Student: The target is endoribonuclease YbeY, with this sequence: MPSAIMTIEFINHQEWGIDLKPFDPLIERLKEHVPFEQDGILNVIFVNDTYIQALNKAYRKIDAPTDVLSFNYQTDGHFSNLIGEIYISVDTAQKQAEAFHHSFSDELNKLFVHGFLHIHGHDHEYDEDYKMMHAIECEVLGGEI

The starting minibinder is: MTERERRMARIAEALERMNLGDLLILLAAIERQGPEDSPEVREVRRLVQEELKARGDFKLYAA

Computed backbone of the complex, before any changes:
Amino acid sequence: MPSAIMTIEFINHQEWGIDLKPFDPLIERLKEHVPFEQDGILNVIFVNDTYIQALNKAYRKIDAPTDVLSFNYQTDGHFSNLIGEIYISVDTAQKQAEAFHHSFSDELNKLFVHGFLHIHGHDHEYDEDYKMMHAIECEVLGGEI
Amino acid sequence: MTERERRMARIAEALERMNLGDLLILLAAIERQGPEDSPEVREVRRLVQEELKARGDFKLYAA
Repeated sequence: MPSAIMTIEFINHQEWGIDLKPFDPLIERLKEHVPFEQDGILNVIFVNDTYIQALNKAYRKIDAPTDVLSFNYQTDGHFSNLIGEIYISVDTAQKQAEAFHHSFSDELNKLFVHGFLHIHGHDHEYDEDYKMMHAIECEVLGGEI
Repeated sequence: MTERERRMARIAEALERMNLGDLLILLAAIERQGPEDSPEVREVRRLVQEELKARGDFKLYAA
């Protein structure tokens, strides 16, 4: 059976251009490891530190930026087809790429895959979701995690 | 339905499509207006607050 028709939308909500082409092969590899089990929209939103700090303060009670926040909506029966939202701070990603000595694009790939798997990793009924999530991260990202 | 009621319904629909961060920013902007807001601004504030409450049903993950 083909995977469910999940649409991933990338939204650039900050000032710097983002090359989206590297995400296409990541999405194809993710489909090989994670069943895309429901129709709907997953928004991946690139923001600055100030924007994500407001979310972090509101929902985690931490008044600081972070690199990624993922919201998995329990939306069966809601008006929209919104599965979830993944917010990635490009400011923090740039700092982390420098600190970890890899490219900005590599860091965005890492944060996207991490946020994506979090949304899907807790839908499983079994205790091994975390270990499976990490293994998938390594395979999708080429083992550099 | 009155024209005002139609306008408020369109606003509520638009809010349902907004991402969570933009809803928070919109609310903060409305709150900076202070208590001297018009009746229409107060109604929009209520709609934003209602939408944020409705979205409270989610699981949150951080890196």

All structures and binding effects discussed here are computed predictions rather than measurements. What does Ala29Glu/Ala63Gly do to the binder?

Tutor: Predicted affinity increases, making this the best design so far. At the binder's tail, Gly63 keeps alanine's backbone hydrogen bond with target Val68 and adds one to target His114, perhaps because glycine bends more freely. Position 29, in helix 2, makes no lasting contact either way. Both mutations carry forward, though their effects cannot be separated.

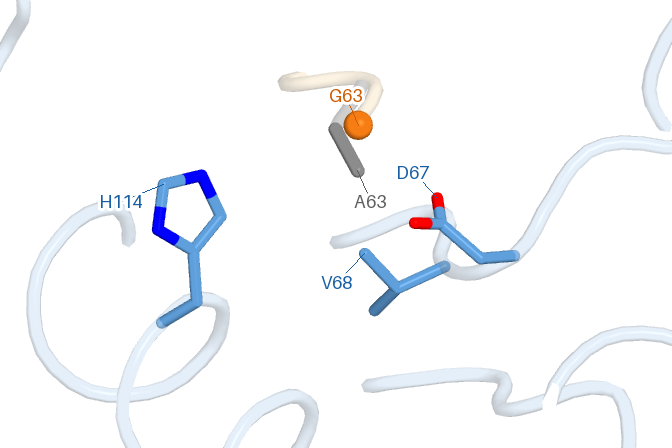
Ala63Gly near target Val68 and His114, with the old side chain gray, the new residue orange and target residues blue. The close-ups each come from a single predicted structure, whose polar contacts are dashed; the discussion ignores those that don't recur across predictions.

Student: What about Leu20Phe/Ala54Asp/Lys59Glu?

Tutor: Predicted binding is far weaker, and no reliable bound arrangement emerges. Binder Leu20, in helix 2, normally rests against target Phe71 and Tyr73, where a rigid ring may not fit. The mutations also add negative charge to helix 3 and the binder's strand, so the cause is uncertain.

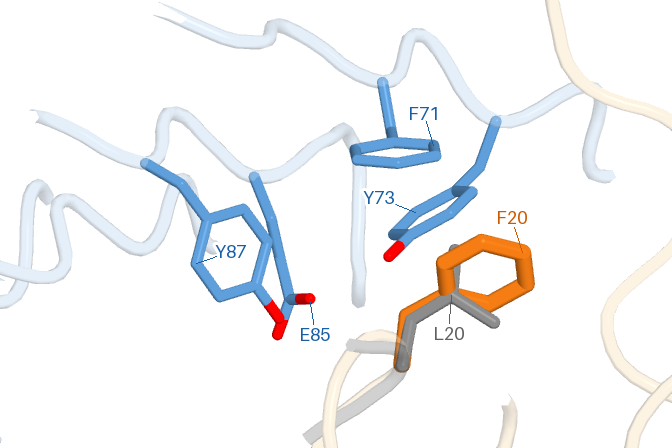
Leu20Phe with target Phe71, Tyr73, Glu85 and Tyr87.

Student: And Asp22Asn/Leu24Gln, both in helix 2?

Tutor: Predicted affinity decreases. Asn22 still hydrogen-bonds to target Tyr51 and also reaches target His13. Leu24 lies against target Leu55, Tyr59 and Phe71, whereas glutamine touches target Ala58 and hydrogen-bonds to Tyr59, leaving Leu55 and Phe71. A polar amide probably suits this oily patch poorly.

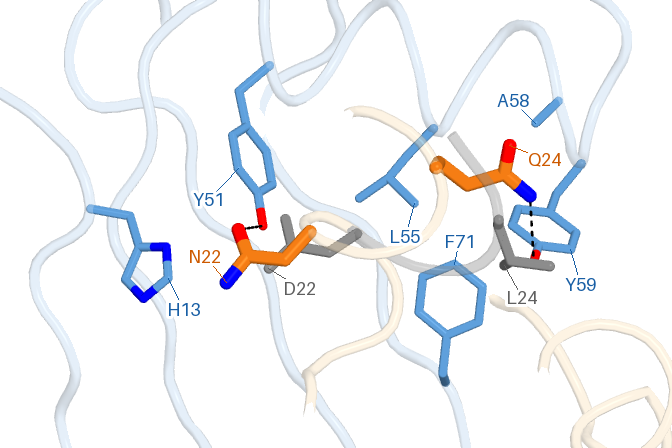
Asp22Asn/Leu24Gln with target His13, Tyr51, Leu55, Tyr59 and Phe71.

Student: How does Ile25Val/Phe58Pro/Ala62Ile fare?

Tutor: Predicted affinity decreases sharply. The shorter Val25 keeps target Tyr51 but loses Ala54 and Leu55. In the binder's strand, Pro58 loses phenylalanine's contact with target Tyr59, and proline generally distorts strands. Ile62 still meets target Arg60 and gains a backbone hydrogen bond to target His118, apparently too little to compensate.

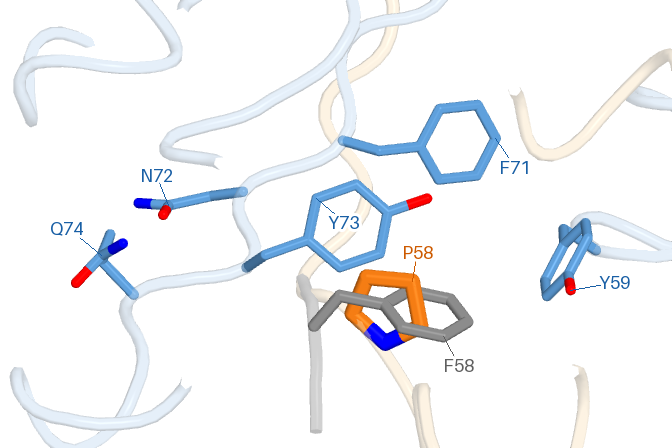
Phe58Pro beside target Tyr59, Phe71 and Tyr73.

Student: What happens with Lys59Gln/Leu60Ile/Ala62Gly?

Tutor: Predicted binding is weaker. Gln59 preserves the strand's backbone pairing with target Asn72, but Ile60 loses target Leu69, and Gly62 only grazes target Arg60, where alanine sat. Helix 2 sheds some contacts too, so the cost may be shared.

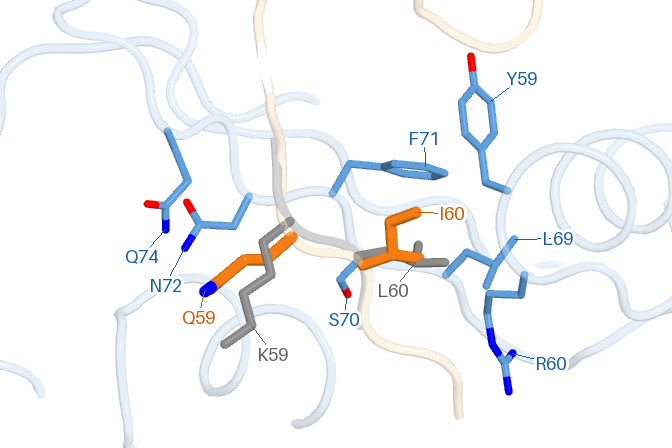
Lys59Gln/Leu60Ile with target Tyr59, Arg60, Leu69, Phe71 and Asn72.

Student: And Asn19Phe/Arg32Glu?

Tutor: Predicted binding is stronger, and this becomes the best design so far. In the loop before helix 2, Asn19 touches only target Ile45, while phenylalanine spreads across target Ile11, His13, Ile45 and Glu85. Glu32 forms a salt bridge with target Lys57, where arginine had no steady partner. Both the covered hydrophobic surface and the paired charges plausibly help.

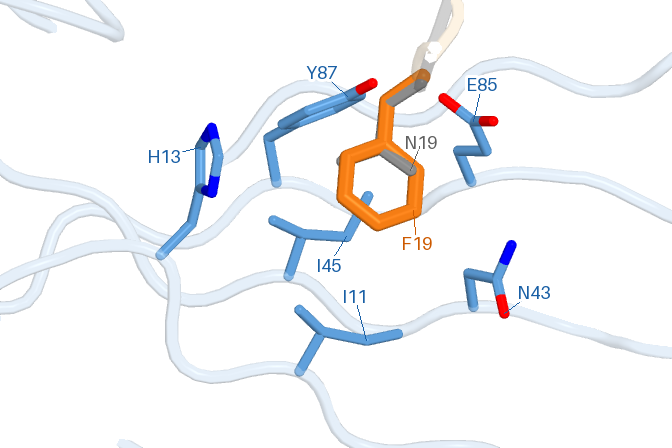
Asn19Phe with target Ile11, His13, Ile45 and Glu85.

Student: What does Arg55Ile/Leu60Tyr do?

Tutor: It greatly decreases predicted affinity. In helix 3, Ile55 settles against target Tyr73 and Phe79, where arginine made only glancing contact. Tyr60 keeps target Tyr59, Arg60 and Phe71 but loses Leu69. Its hydroxyl may be awkward to bury, though the contacts do not explain so large a drop.

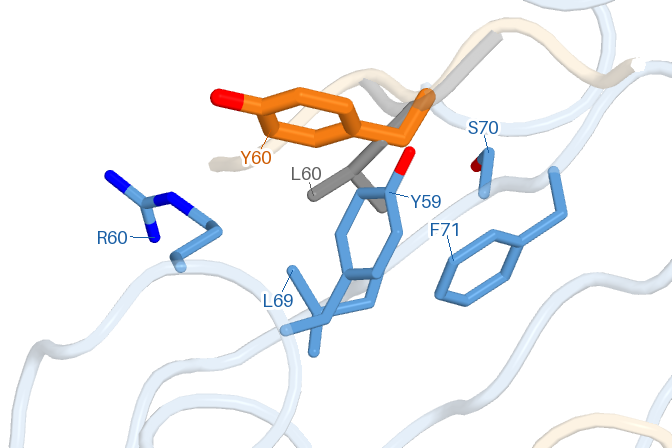
Leu60Tyr among target Tyr59, Arg60, Leu69 and Phe71.

Student: How about the swap Phe58Leu/Leu60Phe?

Tutor: Predicted affinity is about the same, so the swap is not kept. Leu58 holds target Phe71 and Tyr73 but loses Tyr59, while Phe60 retains all of leucine's partners. The tail's bond to target His114 disappears. These strand positions seem to tolerate some exchange of hydrophobic bulk.

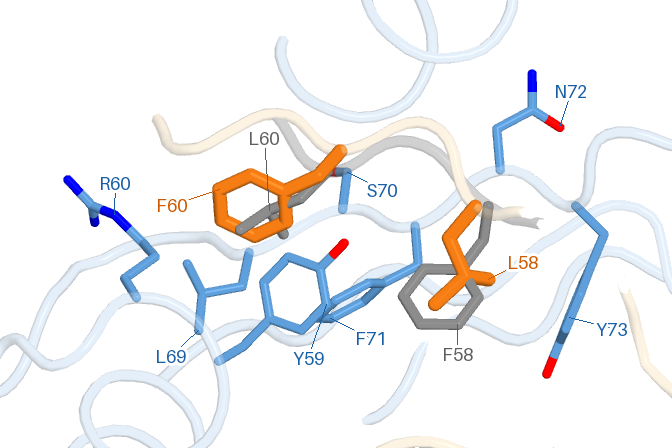
Phe58Leu/Leu60Phe with target Tyr59, Leu69, Phe71 and Tyr73.

Student: And Leu20Ala/Asp57Ile?

Tutor: Predicted binding is much weaker. Ala20 no longer reaches target Phe71. Just before the strand, Ile57 trades backbone pairing with target Gln74 for contact with target Tyr73, and binder Phe58 slips off target Tyr59 and Phe71. Together the mutations appear to loosen the hydrophobic center of the interface.

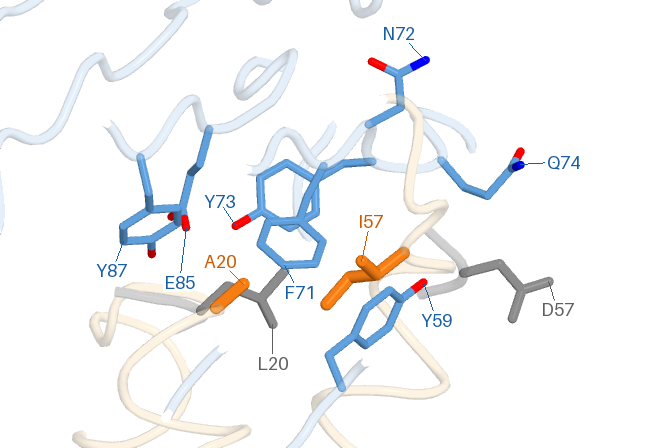
Leu20Ala/Asp57Ile with target Tyr59, Phe71, Tyr73 and Gln74.

Student: What comes of Leu60Val/Ala62Phe?

Tutor: Predicted binding is essentially unchanged, and the best design so far stands. Val60 gives up target Arg60 and Leu69, while Phe62 keeps alanine's contact with Arg60 and extends to Leu69. The larger residue may cover what the smaller one vacates.

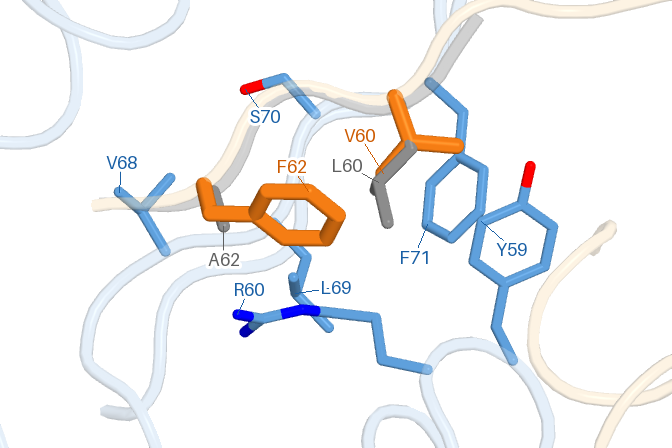
Leu60Val/Ala62Phe with target Tyr59, Arg60, Leu69 and Phe71.

Student: What about Phe19Thr/Leu20Met/Asp22Arg?

Tutor: Predicted affinity decreases steeply, and the binder cannot be placed with confidence. The design removes the ring covering target Ile11 and Ile45, alters the leucine on target Phe71, and puts a long positive side chain where aspartate bonded to target Tyr51. Any of these could contribute.

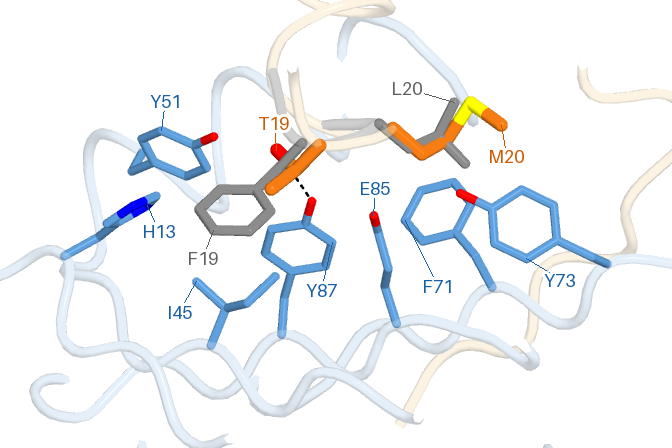
Phe19Thr/Leu20Met with target His13, Ile45, Phe71 and Tyr73.

Student: And Asp22Asn/Ala54Arg?

Tutor: Predicted affinity stays about level, so neither is adopted here. Asn22 reproduces aspartate's contacts with target Tyr51, and Arg54 just brushes target Phe79. The charge at binder position 22 seems dispensable, which points to Leu24Gln as the likelier problem in the earlier pair.

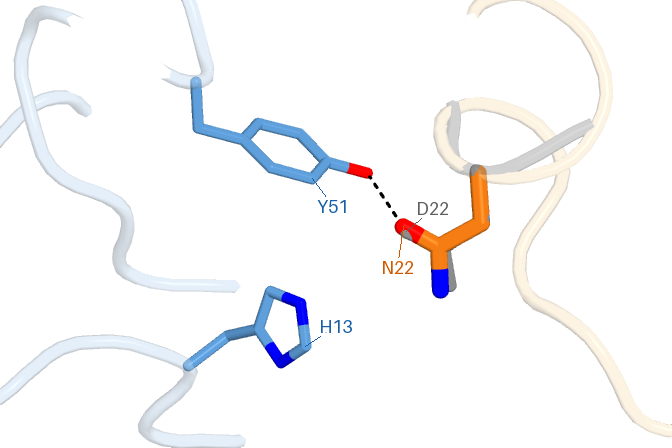
Asp22Asn beside target His13 and Tyr51.

Student: How does Leu20Glu/Arg55Trp/Phe58Met do?

Tutor: Predicted binding is far weaker, with no dependable model of the complex. Binder Leu20 and Phe58 both normally lie on target Phe71 and Tyr73. Burying glutamate's charge there is probably costly, although losing the ring at 58 or adding bulk at 55 may also matter.

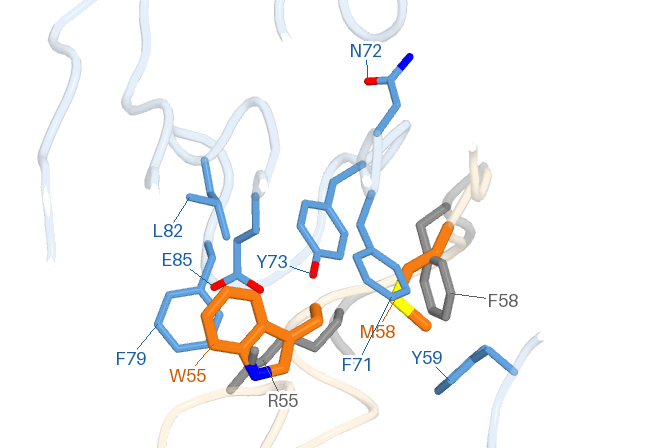
Arg55Trp/Phe58Met with target Tyr59, Phe71, Tyr73 and Phe79.

Student: And Phe58Tyr/Leu60Tyr?

Tutor: Predicted affinity decreases. Tyr58 keeps phenylalanine's partners, while Tyr60 again lacks contact with target Leu69. Since phenylalanine at binder position 60 is tolerated in the swap, hydroxyl groups may be the difficulty, though two neighboring rings could also crowd each other.

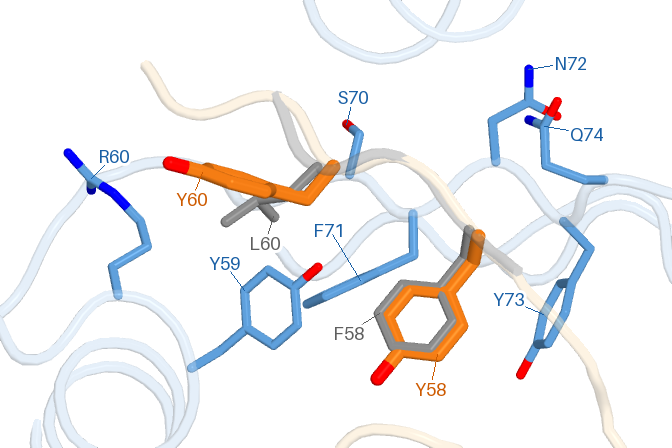
Phe58Tyr/Leu60Tyr with target Tyr59, Arg60, Phe71 and Tyr73.

Student: What happens with Phe19Met/Leu24Pro/Asp57Tyr?

Tutor: There is a large decrease in predicted affinity, and the binder's placement becomes uncertain. Proline may disrupt helix 2 while removing leucine from target Leu55, Tyr59 and Phe71. The loop mutations also alter residues that meet target Ile45 and Gln74, so proline cannot take all the blame.

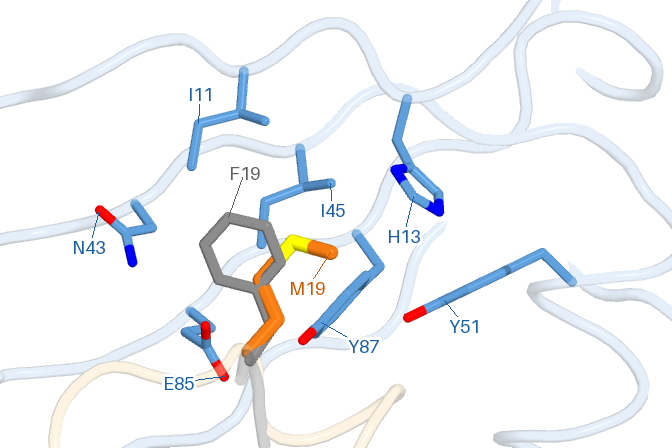
Phe19Met with target Ile11, His13, Ile45 and Glu85.

Student: What about Phe19Trp/Leu20Val?

Tutor: Predicted binding is much weaker. Trp19 keeps phenylalanine's partners and adds target Tyr87, and Val20 still meets target Phe71 and Tyr73. Binder Asp22 stops resting against target Tyr51, but the contacts hardly explain the result. Tryptophan's bulk or valine's poor fit to helices might introduce strain.

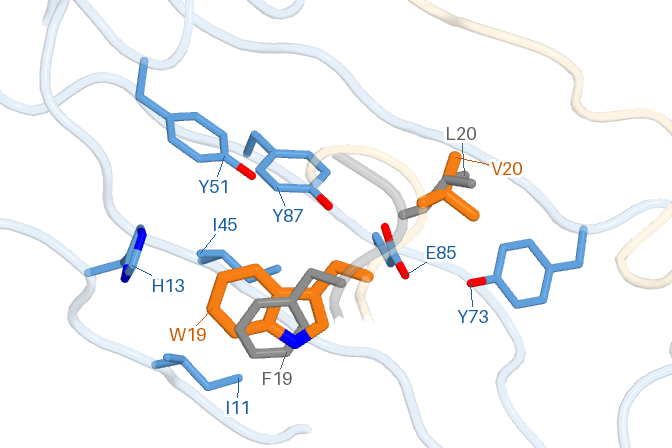
Phe19Trp/Leu20Val with target Ile11, Ile45, Tyr73, Glu85 and Tyr87.

Student: And Asp37Leu/Ala54Arg/Leu60Met?

Tutor: Predicted affinity increases, giving a new best design so far. Arg54 now lies against target Phe79, which alanine did not reach. Met60 keeps target Tyr59, Arg60 and Phe71 without Leu69, so that contact appears optional. Loop position 37 has no steady target contact before or after. Flexible methionine may fit well, but no mutation's contribution is isolated.

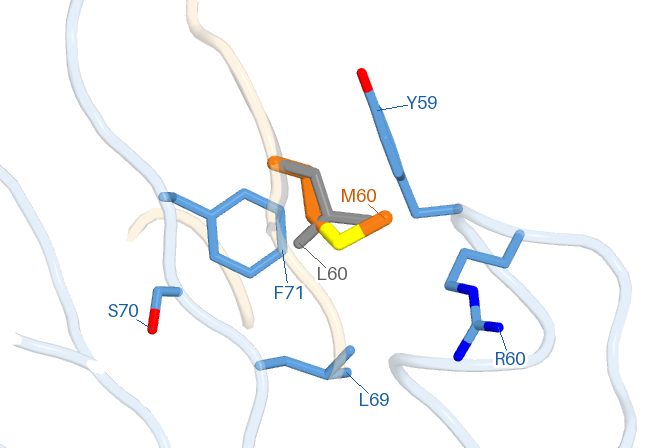
Leu60Met among target Tyr59, Arg60, Leu69 and Phe71.

Student: What does Gln33Lys/Asp57Pro do?

Tutor: Predicted binding hardly changes, and neither is kept. Position 33 makes no lasting contact with either side chain. Pro57 preserves aspartate's backbone pairing and close contact with target Gln74, suggesting that backbone shape matters more than charge here.

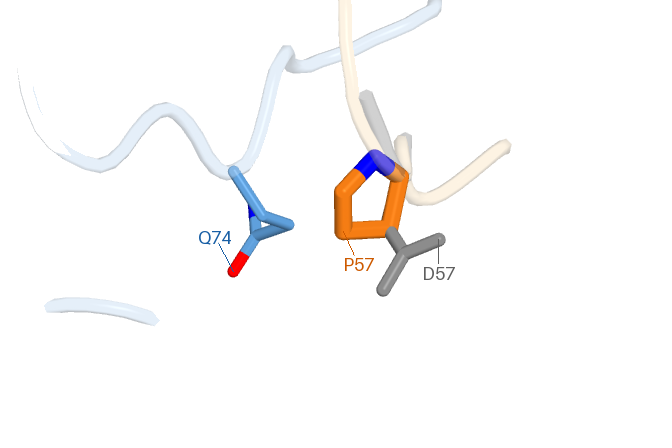
Asp57Pro beside target Gln74.

Student: Which design is best overall?

Tutor: It carries Asn19Phe/Ala29Glu/Arg32Glu/Asp37Leu/Ala54Arg/Leu60Met/Ala63Gly, with a confidently modelled interface and far stronger predicted binding than the start. Its sequence is: MTERERRMARIAEALERMFLGDLLILLAEIEEQGPELSPEVREVRRLVQEELKRRGDFKMYAG

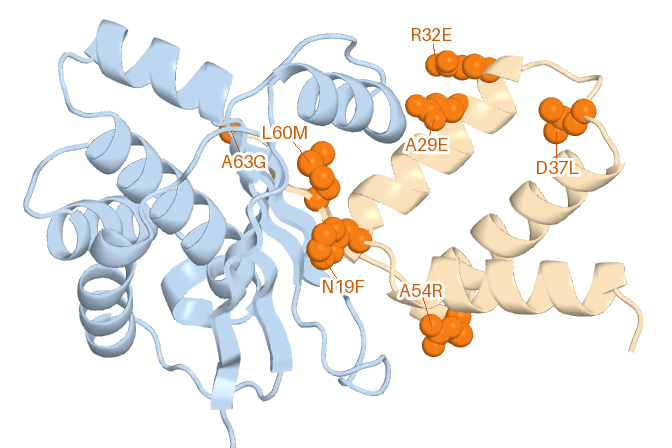
The final complex, with the target pale blue, the binder pale orange and side chains that differ from the start as orange spheres.

Student: What does this target want from a binder?

Tutor: The predictions favor a strand and flanking residues whose backbone pairs with target Val68, Ser70, Asn72 and Gln74, ending in a glycine that reaches target His114. Alongside, they favor hydrophobic side chains at binder positions 20, 24, 25, 58 and 60, covering the surface around target Leu55, Tyr59 and Phe71. Leucine looks safest at 20, since every design replacing it fares far worse, though always with other mutations. Position 60 accepts several nonpolar shapes.

Around that center, the favored binder has Phe19 over target Ile11 and Ile45, aspartate or asparagine at 22 bonding to target Tyr51, Glu32 opposite target Lys57, and Arg54 against target Phe79. The predictions argue against polar or charged groups in the hydrophobic center, tyrosine at binder position 60, and proline within the contacting helix or strand.